# Fitting a nanobody to a helical face of carboxymuconolactone decarboxylase

A surface that mixes leucines, valines and alanines with glutamates poses a chemical problem: a binder must cover the nonpolar groups without stranding the charges away from water. Such is this largely helical site on a carboxymuconolactone decarboxylase from Actinomycetota, here paired with a nanobody. All structures and binding effects are computed predictions, not experimental measurements.

Target sequence: MRSSRRRLSFGTQPTKGATMAASADTPVLDLLSSMTAESVVVSGLDPQSLMVARIAALVATDAPAISYVLNLEAAVEAGIDATQVQGVLTAVAPIVGTVRVASALGKIADALEIELEIAELQAQSEE

Starting nanobody: EVQLVESGGGQVETGGSLRLSCQASGSVHAIIGMAWFRQRPGKEREFVATINLIVGGTTYGSSVKGRFTISRDNAKSTVYLQMNSLKPEDTAVYYCYAKMFGQESWGQGTQVTVSS

Backbone model:
């Protein structure tokens, strides 16, 4: 009987360097990353203003759902709450129009549903 | 860190109603969505209902759609699950769930028992 369930784990979750390996032959991604970093510095915007501007641009360009997920995570880190995100959508609606706002709402809703499905699957594998 | 406390569970007859509450405390500004899951006896935990706190939409599991309603209060730190037309198959421990940036939080669960 195998009762030695050490909880083992050497106990640390490794922080992967997979992103470093993924950038080895990616000149386009390297350029975009450099532009993104330079844009932060040159813009001179405080973090909340920067994320408000980027959320507005995502709506205007009809960005894919993954871009909403990643940028909303950054926005929350900058201190933007759900009311402020709704405020951005409301503020840009006269400029970008109802179709782009409706698309943004759908993509934000889809992102949360994907996370709930992952949570359900993780709960199943845990017990 | 967010802590979730469920309440409102108990025993009710088939066809009856209960209202569950989940109060969030701590870093509640970081919550992007809240949900209810349940674990029926001998089954795996399953999705019941969710509310997106950014865009306000709600979604329901197919077995509860039309009978259960998720809602939130104006203070936005408490979420409710109104459960109507209860059936014995709804007997489960009901868990509140909150999703934040990079993190999630689960409540301790509240028992709902529907007697025939």
């Amino acid at each position: 009987m195998r009762s030695s369930r050490r909880r083992l784990s050497f106990g640390t979750q490794p922080t992967k360097g997979a992103t470093m390996a993924a950038s080895a032959d990616t000149p386009v991604l390297d350029l975009l990353s450099s532009m993104t970093a330079e844009s932060v510095v040159v813009s001179g915007l405080d973090p909340q203003s920067l994320m408000v501007a980027r959320i507005a641009a995502l709506v205007a360009t009809d960005a894919p759902a993954i871009s909403y997920v990643l940028n909303l995570e950054a926005a929350v880190e900058a201190g933007i709450d759900a009311t402020q995100v709704q405020g951005v959508l409301t503020a840009v609606a006269p400029i970008v129009g109802t179709v782009r706002v409706a698309s943004a709402l759908g993509k934000i809703a889809d992102a949360l549903e994907i996370e709930l499905e992952i949570a359900e699957l993780q709960a199943q594998s845990e017990e | 860190e967010v802590q979730l406390v469920e309440s409102g569970g108990g025993q009710v007859e088939t066809g009856g109603s209960l209202r569950l509450s989940c109060q969030a405390s701590g870093s509640v500004h970081a919550i992007i969505g809240m949900a209810w899951f349940r674990q029926r006896p001998g089954k795996e935990r399953e999705f019941v209902a969710t509310i997106n706190l950014i865009v306000g939409g709600t979604t329901y599991g197919s077995s509860v759609k039309g009978r259960f309603t998720i809602s939130r209060d104006n203070a936005k730190s408490t979420v409710y699950l109104q459960m109507n037309s209860l059936k014995p198959e709804d007997t489960a421990v009901y868990y509140c769930y909150a999703k934040m940036f990079g993190q999630e939080s689960w409540g301790q669960g509240t028992q709902v028992t529907v007697s025939s």

Numbering is sequential along each chain and follows no antibody scheme. Each mutant alters the nanobody and is compared with the incumbent, the best design so far.

## CDR2 and the neighbouring loops

The starting design has no reliable placement on the target, so T50->D, in CDR2, has no defined contact to disturb. The change seems to do nothing for predicted binding. The complex remains uncertain, and the mutation is dropped.

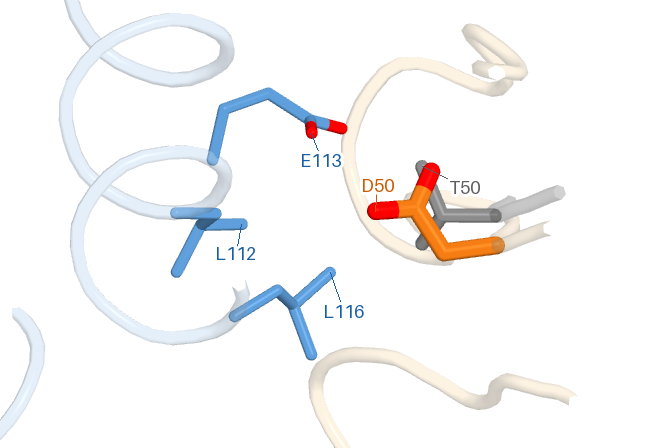
T50->D beside target L112, E113 and L116, with the old side chain gray, the new one orange and target residues blue. Throughout, dashed lines are the polar contacts of just the one model drawn; the text counts only contacts that most of the models share.

A30->H + I51->V + I54->K alters CDR1 and CDR2, again at residues without known partners. This binder is predicted to underperform the incumbent. It too lacks a dependable placement, so no contact explains the decline.

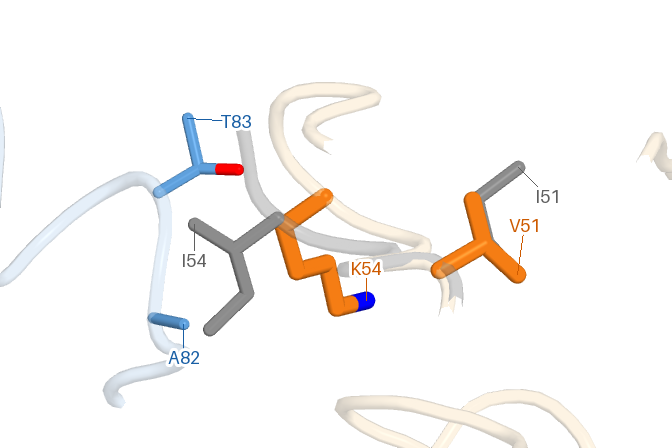
I54->K and I51->V near target A82 and T83, with the old binder laid onto the new pose.

V55->T + G102->K adds a hydroxyl to CDR2 and a positive charge to CDR3 of the same unplaced binder. Its predicted affinity comes out ahead, making it the incumbent. A defined complex appears: T55 rests against target L105 and I108, and K102 forms a salt bridge with target E73. Anchoring separate loops may settle the orientation, though the credit cannot be divided here.

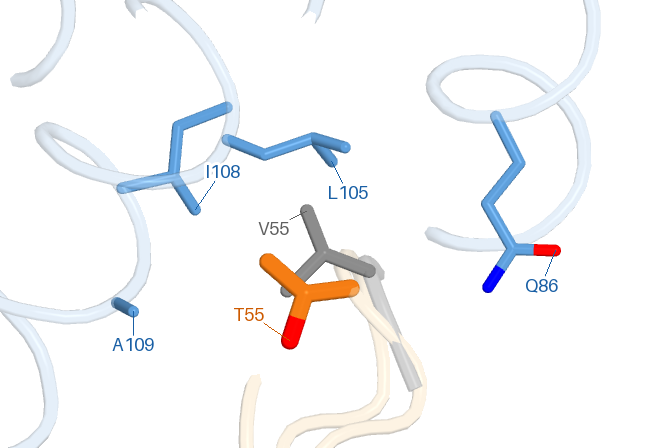
V55->T with target Q86, L105, I108 and A109.

G57->L replaces a CDR2 glycine that has no persistent partner. I read it as a gain for predicted binding, and it is kept. L57 only grazes target A109, but T55 now leans on that alanine too, and binder K76 hydrogen-bonds to target T83. Replacing flexible glycine may steady the loop.

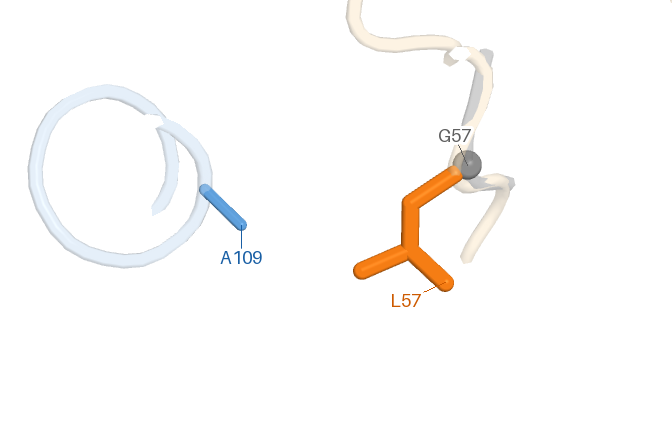
G57->L beside target A109.

H29->N changes a CDR1 histidine that lies against target G79 and hydrogen-bonds to the backbone of target V76. The change seems to leave predicted binding level, and H29 stays. Asparagine merely brushes target D81 and T55 loses target A109, while K102 gains a salt bridge to target E77, perhaps an even exchange.

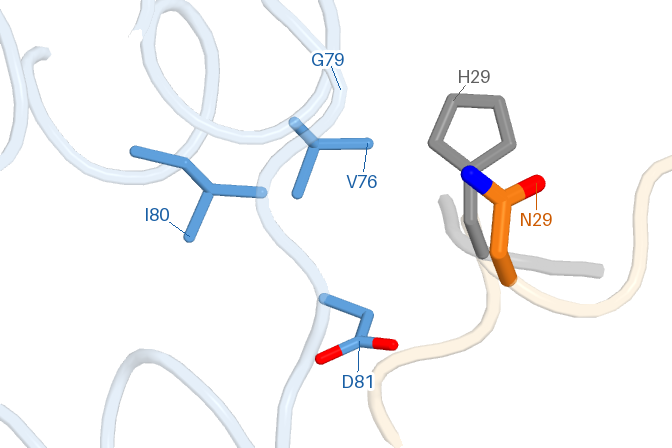
H29->N with target V76, G79, I80 and D81.

T55->N + L57->Y replaces the threonine lying on target L105, I108 and A109 and the leucine skimming A109. This binder is predicted to fall far short of the incumbent. It can no longer be placed reliably; asparagine may be too polar for this patch, or tyrosine too bulky.

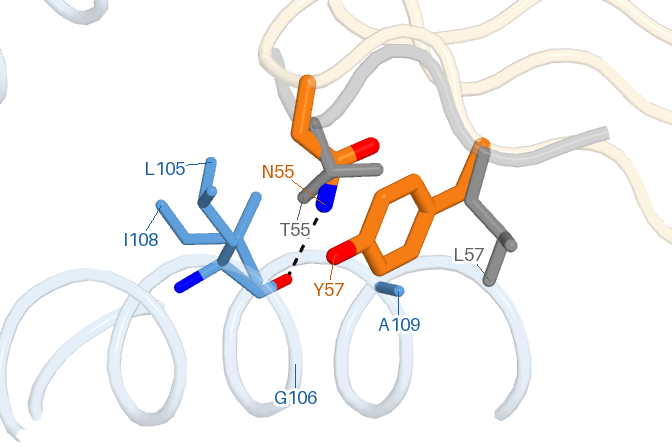
T55->N + L57->Y with target L105, G106, I108 and A109.

T55->V exchanges that same threonine's hydroxyl for a methyl, restoring the original residue. Predicted affinity comes out behind, so T55 remains. Valine meets the same target residues, and the only loss is between binder H29 and target G79. Threonine thus contributes in its own right, although the contacts hardly explain why.

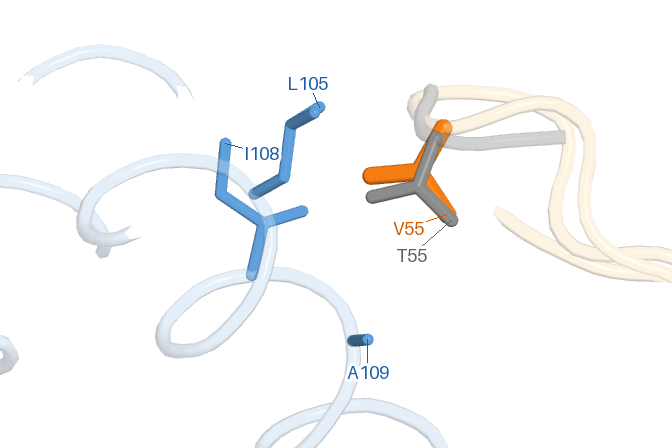
T55->V against target L105, I108 and A109.

I54->L alters a residue nestled against target A82, V85 and I108, its backbone hydrogen-bonded to target Q86. I regard it as a non-event for predicted binding, and I54 stays. Leucine keeps the nonpolar contacts without the hydrogen bond, suggesting that either aliphatic shape fits.

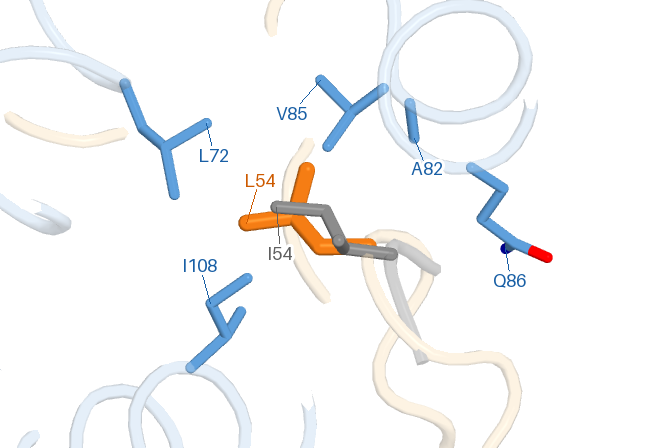
I54->L among target L72, A82, V85, Q86 and I108.

## Across the three binding loops

A30->E + L53->Y + E104->S touches every loop. Beforehand, A30 grazes target V76, the L53 backbone bonds to target Q86, and E104 skims target A119 and Q122. The combination seems to help predicted binding and becomes the incumbent. E30 settles against V76, Y53 keeps the backbone bond, and S104 has no lasting partner. K102 gains a salt bridge to target E77, while binder H29 and F101 lose their seats on target G79 and V69, respectively. Better coverage of V76 or the added ion pair could be responsible, but no mutation is isolated.

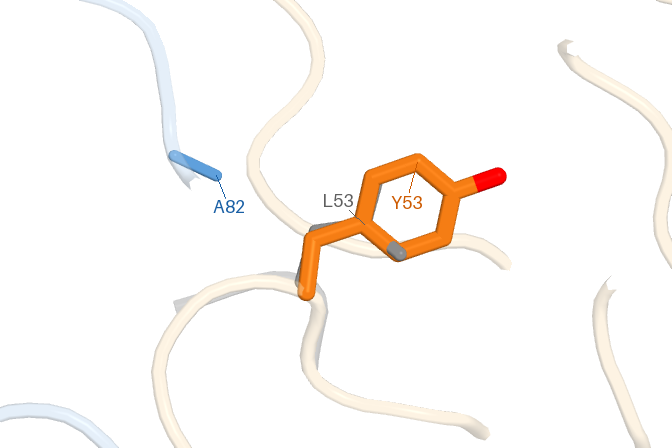
L53->Y near target A82.

G33->I + T50->Y enlarges a CDR1 glycine that just reaches target L112 and a threonine resting on target L116. This binder is expected to perform far worse than the incumbent. No trustworthy complex remains, possibly because the added bulk holds the nanobody off the helix.

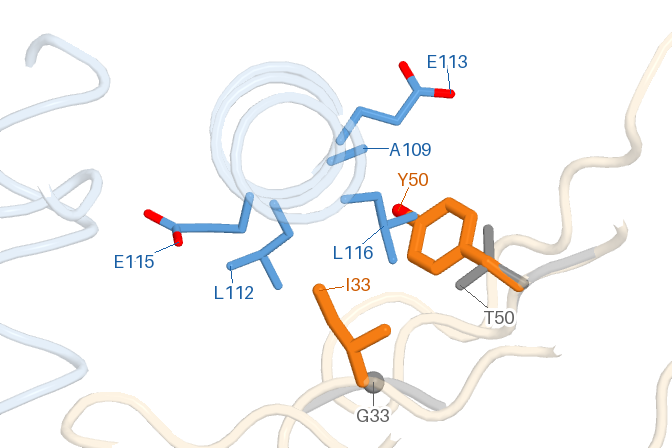
G33->I + T50->Y with target A109, L112, E113, E115 and L116.

V28->T + Y53->L + K102->R changes a partnerless CDR1 valine, the tyrosine whose backbone bonds to target Q86, and the lysine bridging target E73 and E77. Predicted affinity trails the incumbent's. T28 stays unengaged and L53 keeps the bond, but arginine pairs only with E73. The missing salt bridge is a plausible cause, though the other mutations may contribute.

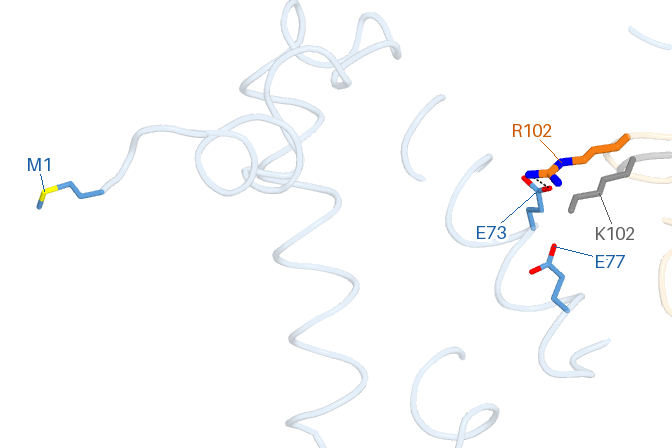
K102->R with target M1, E73 and E77.

## The target's last helix

Y53->H + Y97->P + K99->L alters the same tyrosine and the base of CDR3, where Y97 covers target L116 and A119, and K99 lies along target L112 and salt-bridges to target E115. I judge it neutral for predicted binding, and it is not adopted. H53 retains the Q86 bond. Proline makes no steady contact, and binder E44, R45 and F47 lose links to target E120 and Q124. However, L99 covers L112 and L116, which binder I32 and F47 respectively also reach, so new nonpolar contact may compensate.

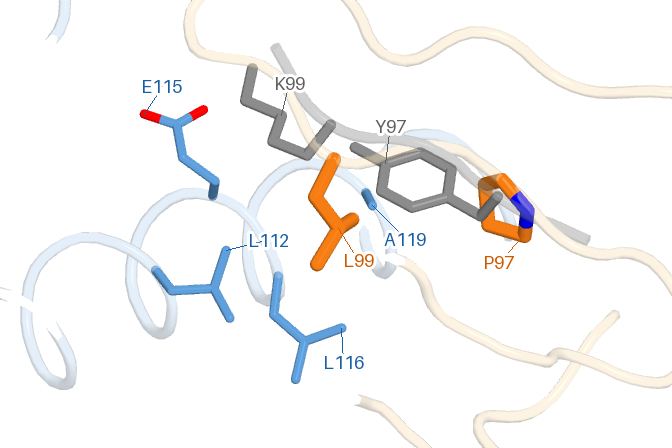
Y97->P + K99->L with target L112, E115, L116 and A119.

H29->Y + E30->L + T50->I replaces a histidine now loosely touching target V76 and I80 to A82, the glutamate on V76, and the threonine on target L116. The change seems to hurt predicted binding severely. The placement becomes uncertain, leaving the cause unresolved, although this is again a mutant with more bulk at binder position 50.

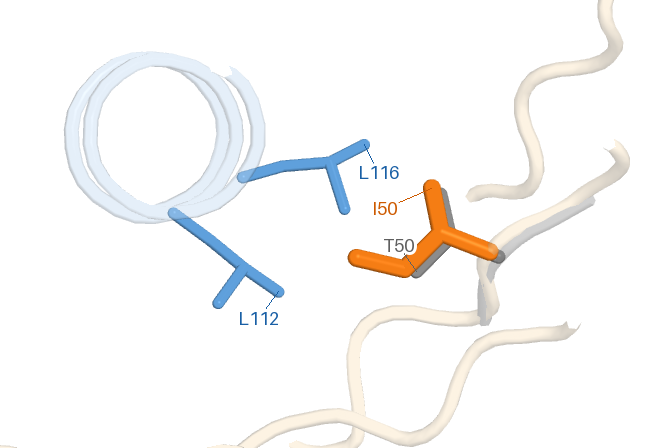
T50->I beside target L112 and L116.

Y97->N removes only the ring covering target L116 and A119. This binder is predicted to lag far behind the incumbent. Asparagine scarcely reaches A119, binder F37 loses L116, and the backbone hydrogen bonds joining binder R45 to target Q124 and binder F47 to target E120 disappear, despite added loop contacts elsewhere. The ring probably helps seat the framework, and nothing like the earlier L99 is present to compensate.

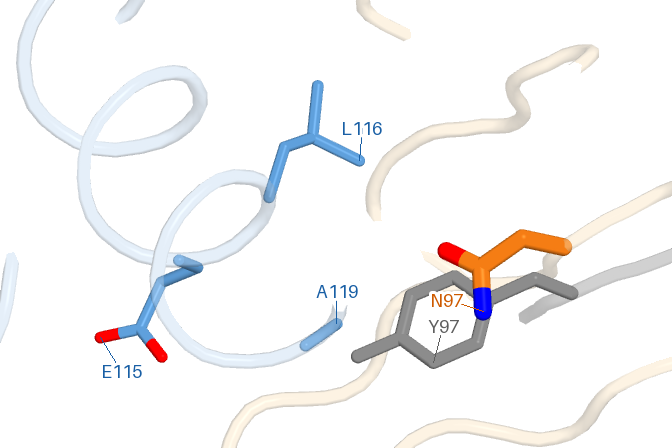
Y97->N with target E115, L116 and A119.

K99->E reverses the charge of the lysine that lies along target L112 and pairs with target E115. Predicted affinity comes out far ahead, and this mutant takes over as incumbent. E99 still touches both residues, now with like charges close together. Binder A35 gains target L116, I54 gains target L72, and N52 hydrogen-bonds to the backbone of target I108; meanwhile F101 loses target V76, and K102 its salt bridge to target E73. A better overall seating may outweigh the repulsion, but the contacts do not fully explain so large a gain.

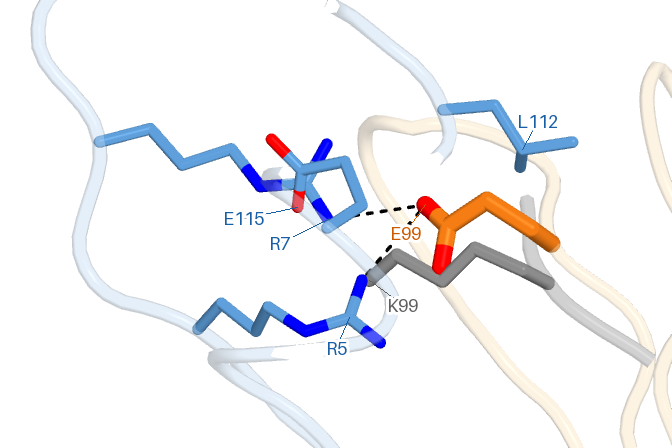
K99->E with target R5, R7, L112 and E115.

Y97->G strips away the side chain covering target L116 and A119. I take it as a heavy loss for predicted binding. Glycine has no steady partner, and binder F37, R45 and F47 lose links to target L116, A123 and E120, respectively. As with asparagine, leaving this space unfilled appears to loosen the framework's hold.

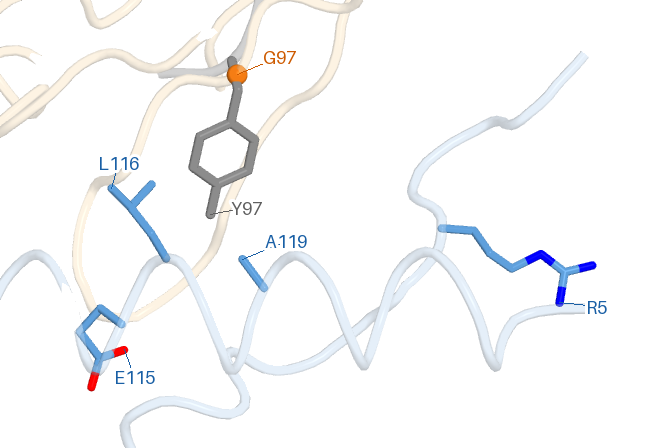
Y97->G with target R5, E115, L116 and A119.

N52->Y replaces the CDR2 asparagine that touches target L112 and hydrogen-bonds to the backbone of target I108. The change seems to damage predicted binding greatly, and N52 stays. No credible placement survives; a large ring probably cannot fit where the compact amide reaches the backbone.

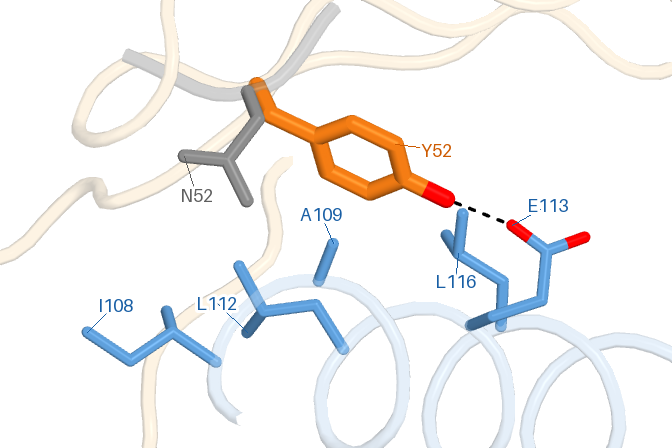
N52->Y with target I108, A109, L112, E113 and L116.

## The interface as a whole

The best design carries A30->E + L53->Y + T55 in place of valine + G57->L + K99->E + G102->K + E104->S. It has a confidently modelled interface and is predicted to bind far better than the starting nanobody.

Final nanobody: EVQLVESGGGQVETGGSLRLSCQASGSVHEIIGMAWFRQRPGKEREFVATINYITGLTTYGSSVKGRFTISRDNAKSTVYLQMNSLKPEDTAVYYCYAEMFKQSSWGQGTQVTVSS

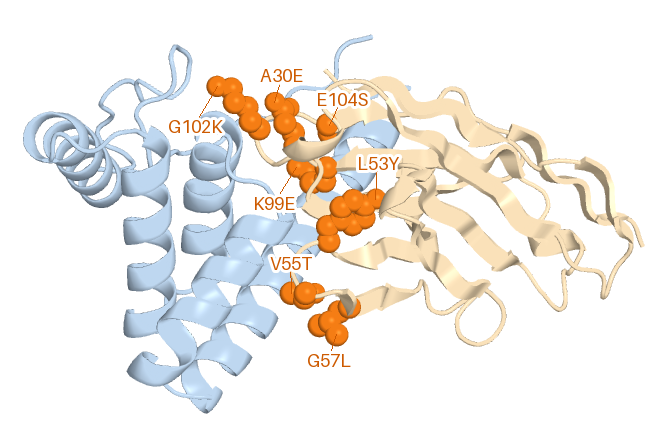
The final complex, with the target pale blue, the binder pale orange and side chains that differ from the start as orange spheres.

The predictions favor close nonpolar coverage of the target's helices. In CDR2, that means isoleucine or leucine at 54 facing target A82, V85 and I108, and threonine at 55 on target L105 and I108, supported by leucine at 57. Compact N52 and the backbone around 53 and 54 supply hydrogen bonds to target I108 and Q86. Binder Y97, with A35, F37 and T50, covers target L116, while binder E30 and I32 cover target V76, and F101 lies against target L72 and A111.

Among charged residues, the predictions favor lysine at binder position 102 near target E73 and E77, but glutamate over lysine at 99, so an apparent salt bridge is not automatically worth keeping. They argue against a large ring at 52 and against shrinking Y97 without compensation. Less certainly, since these changes come only in combinations, they discourage added bulk at binder positions 33 and 50.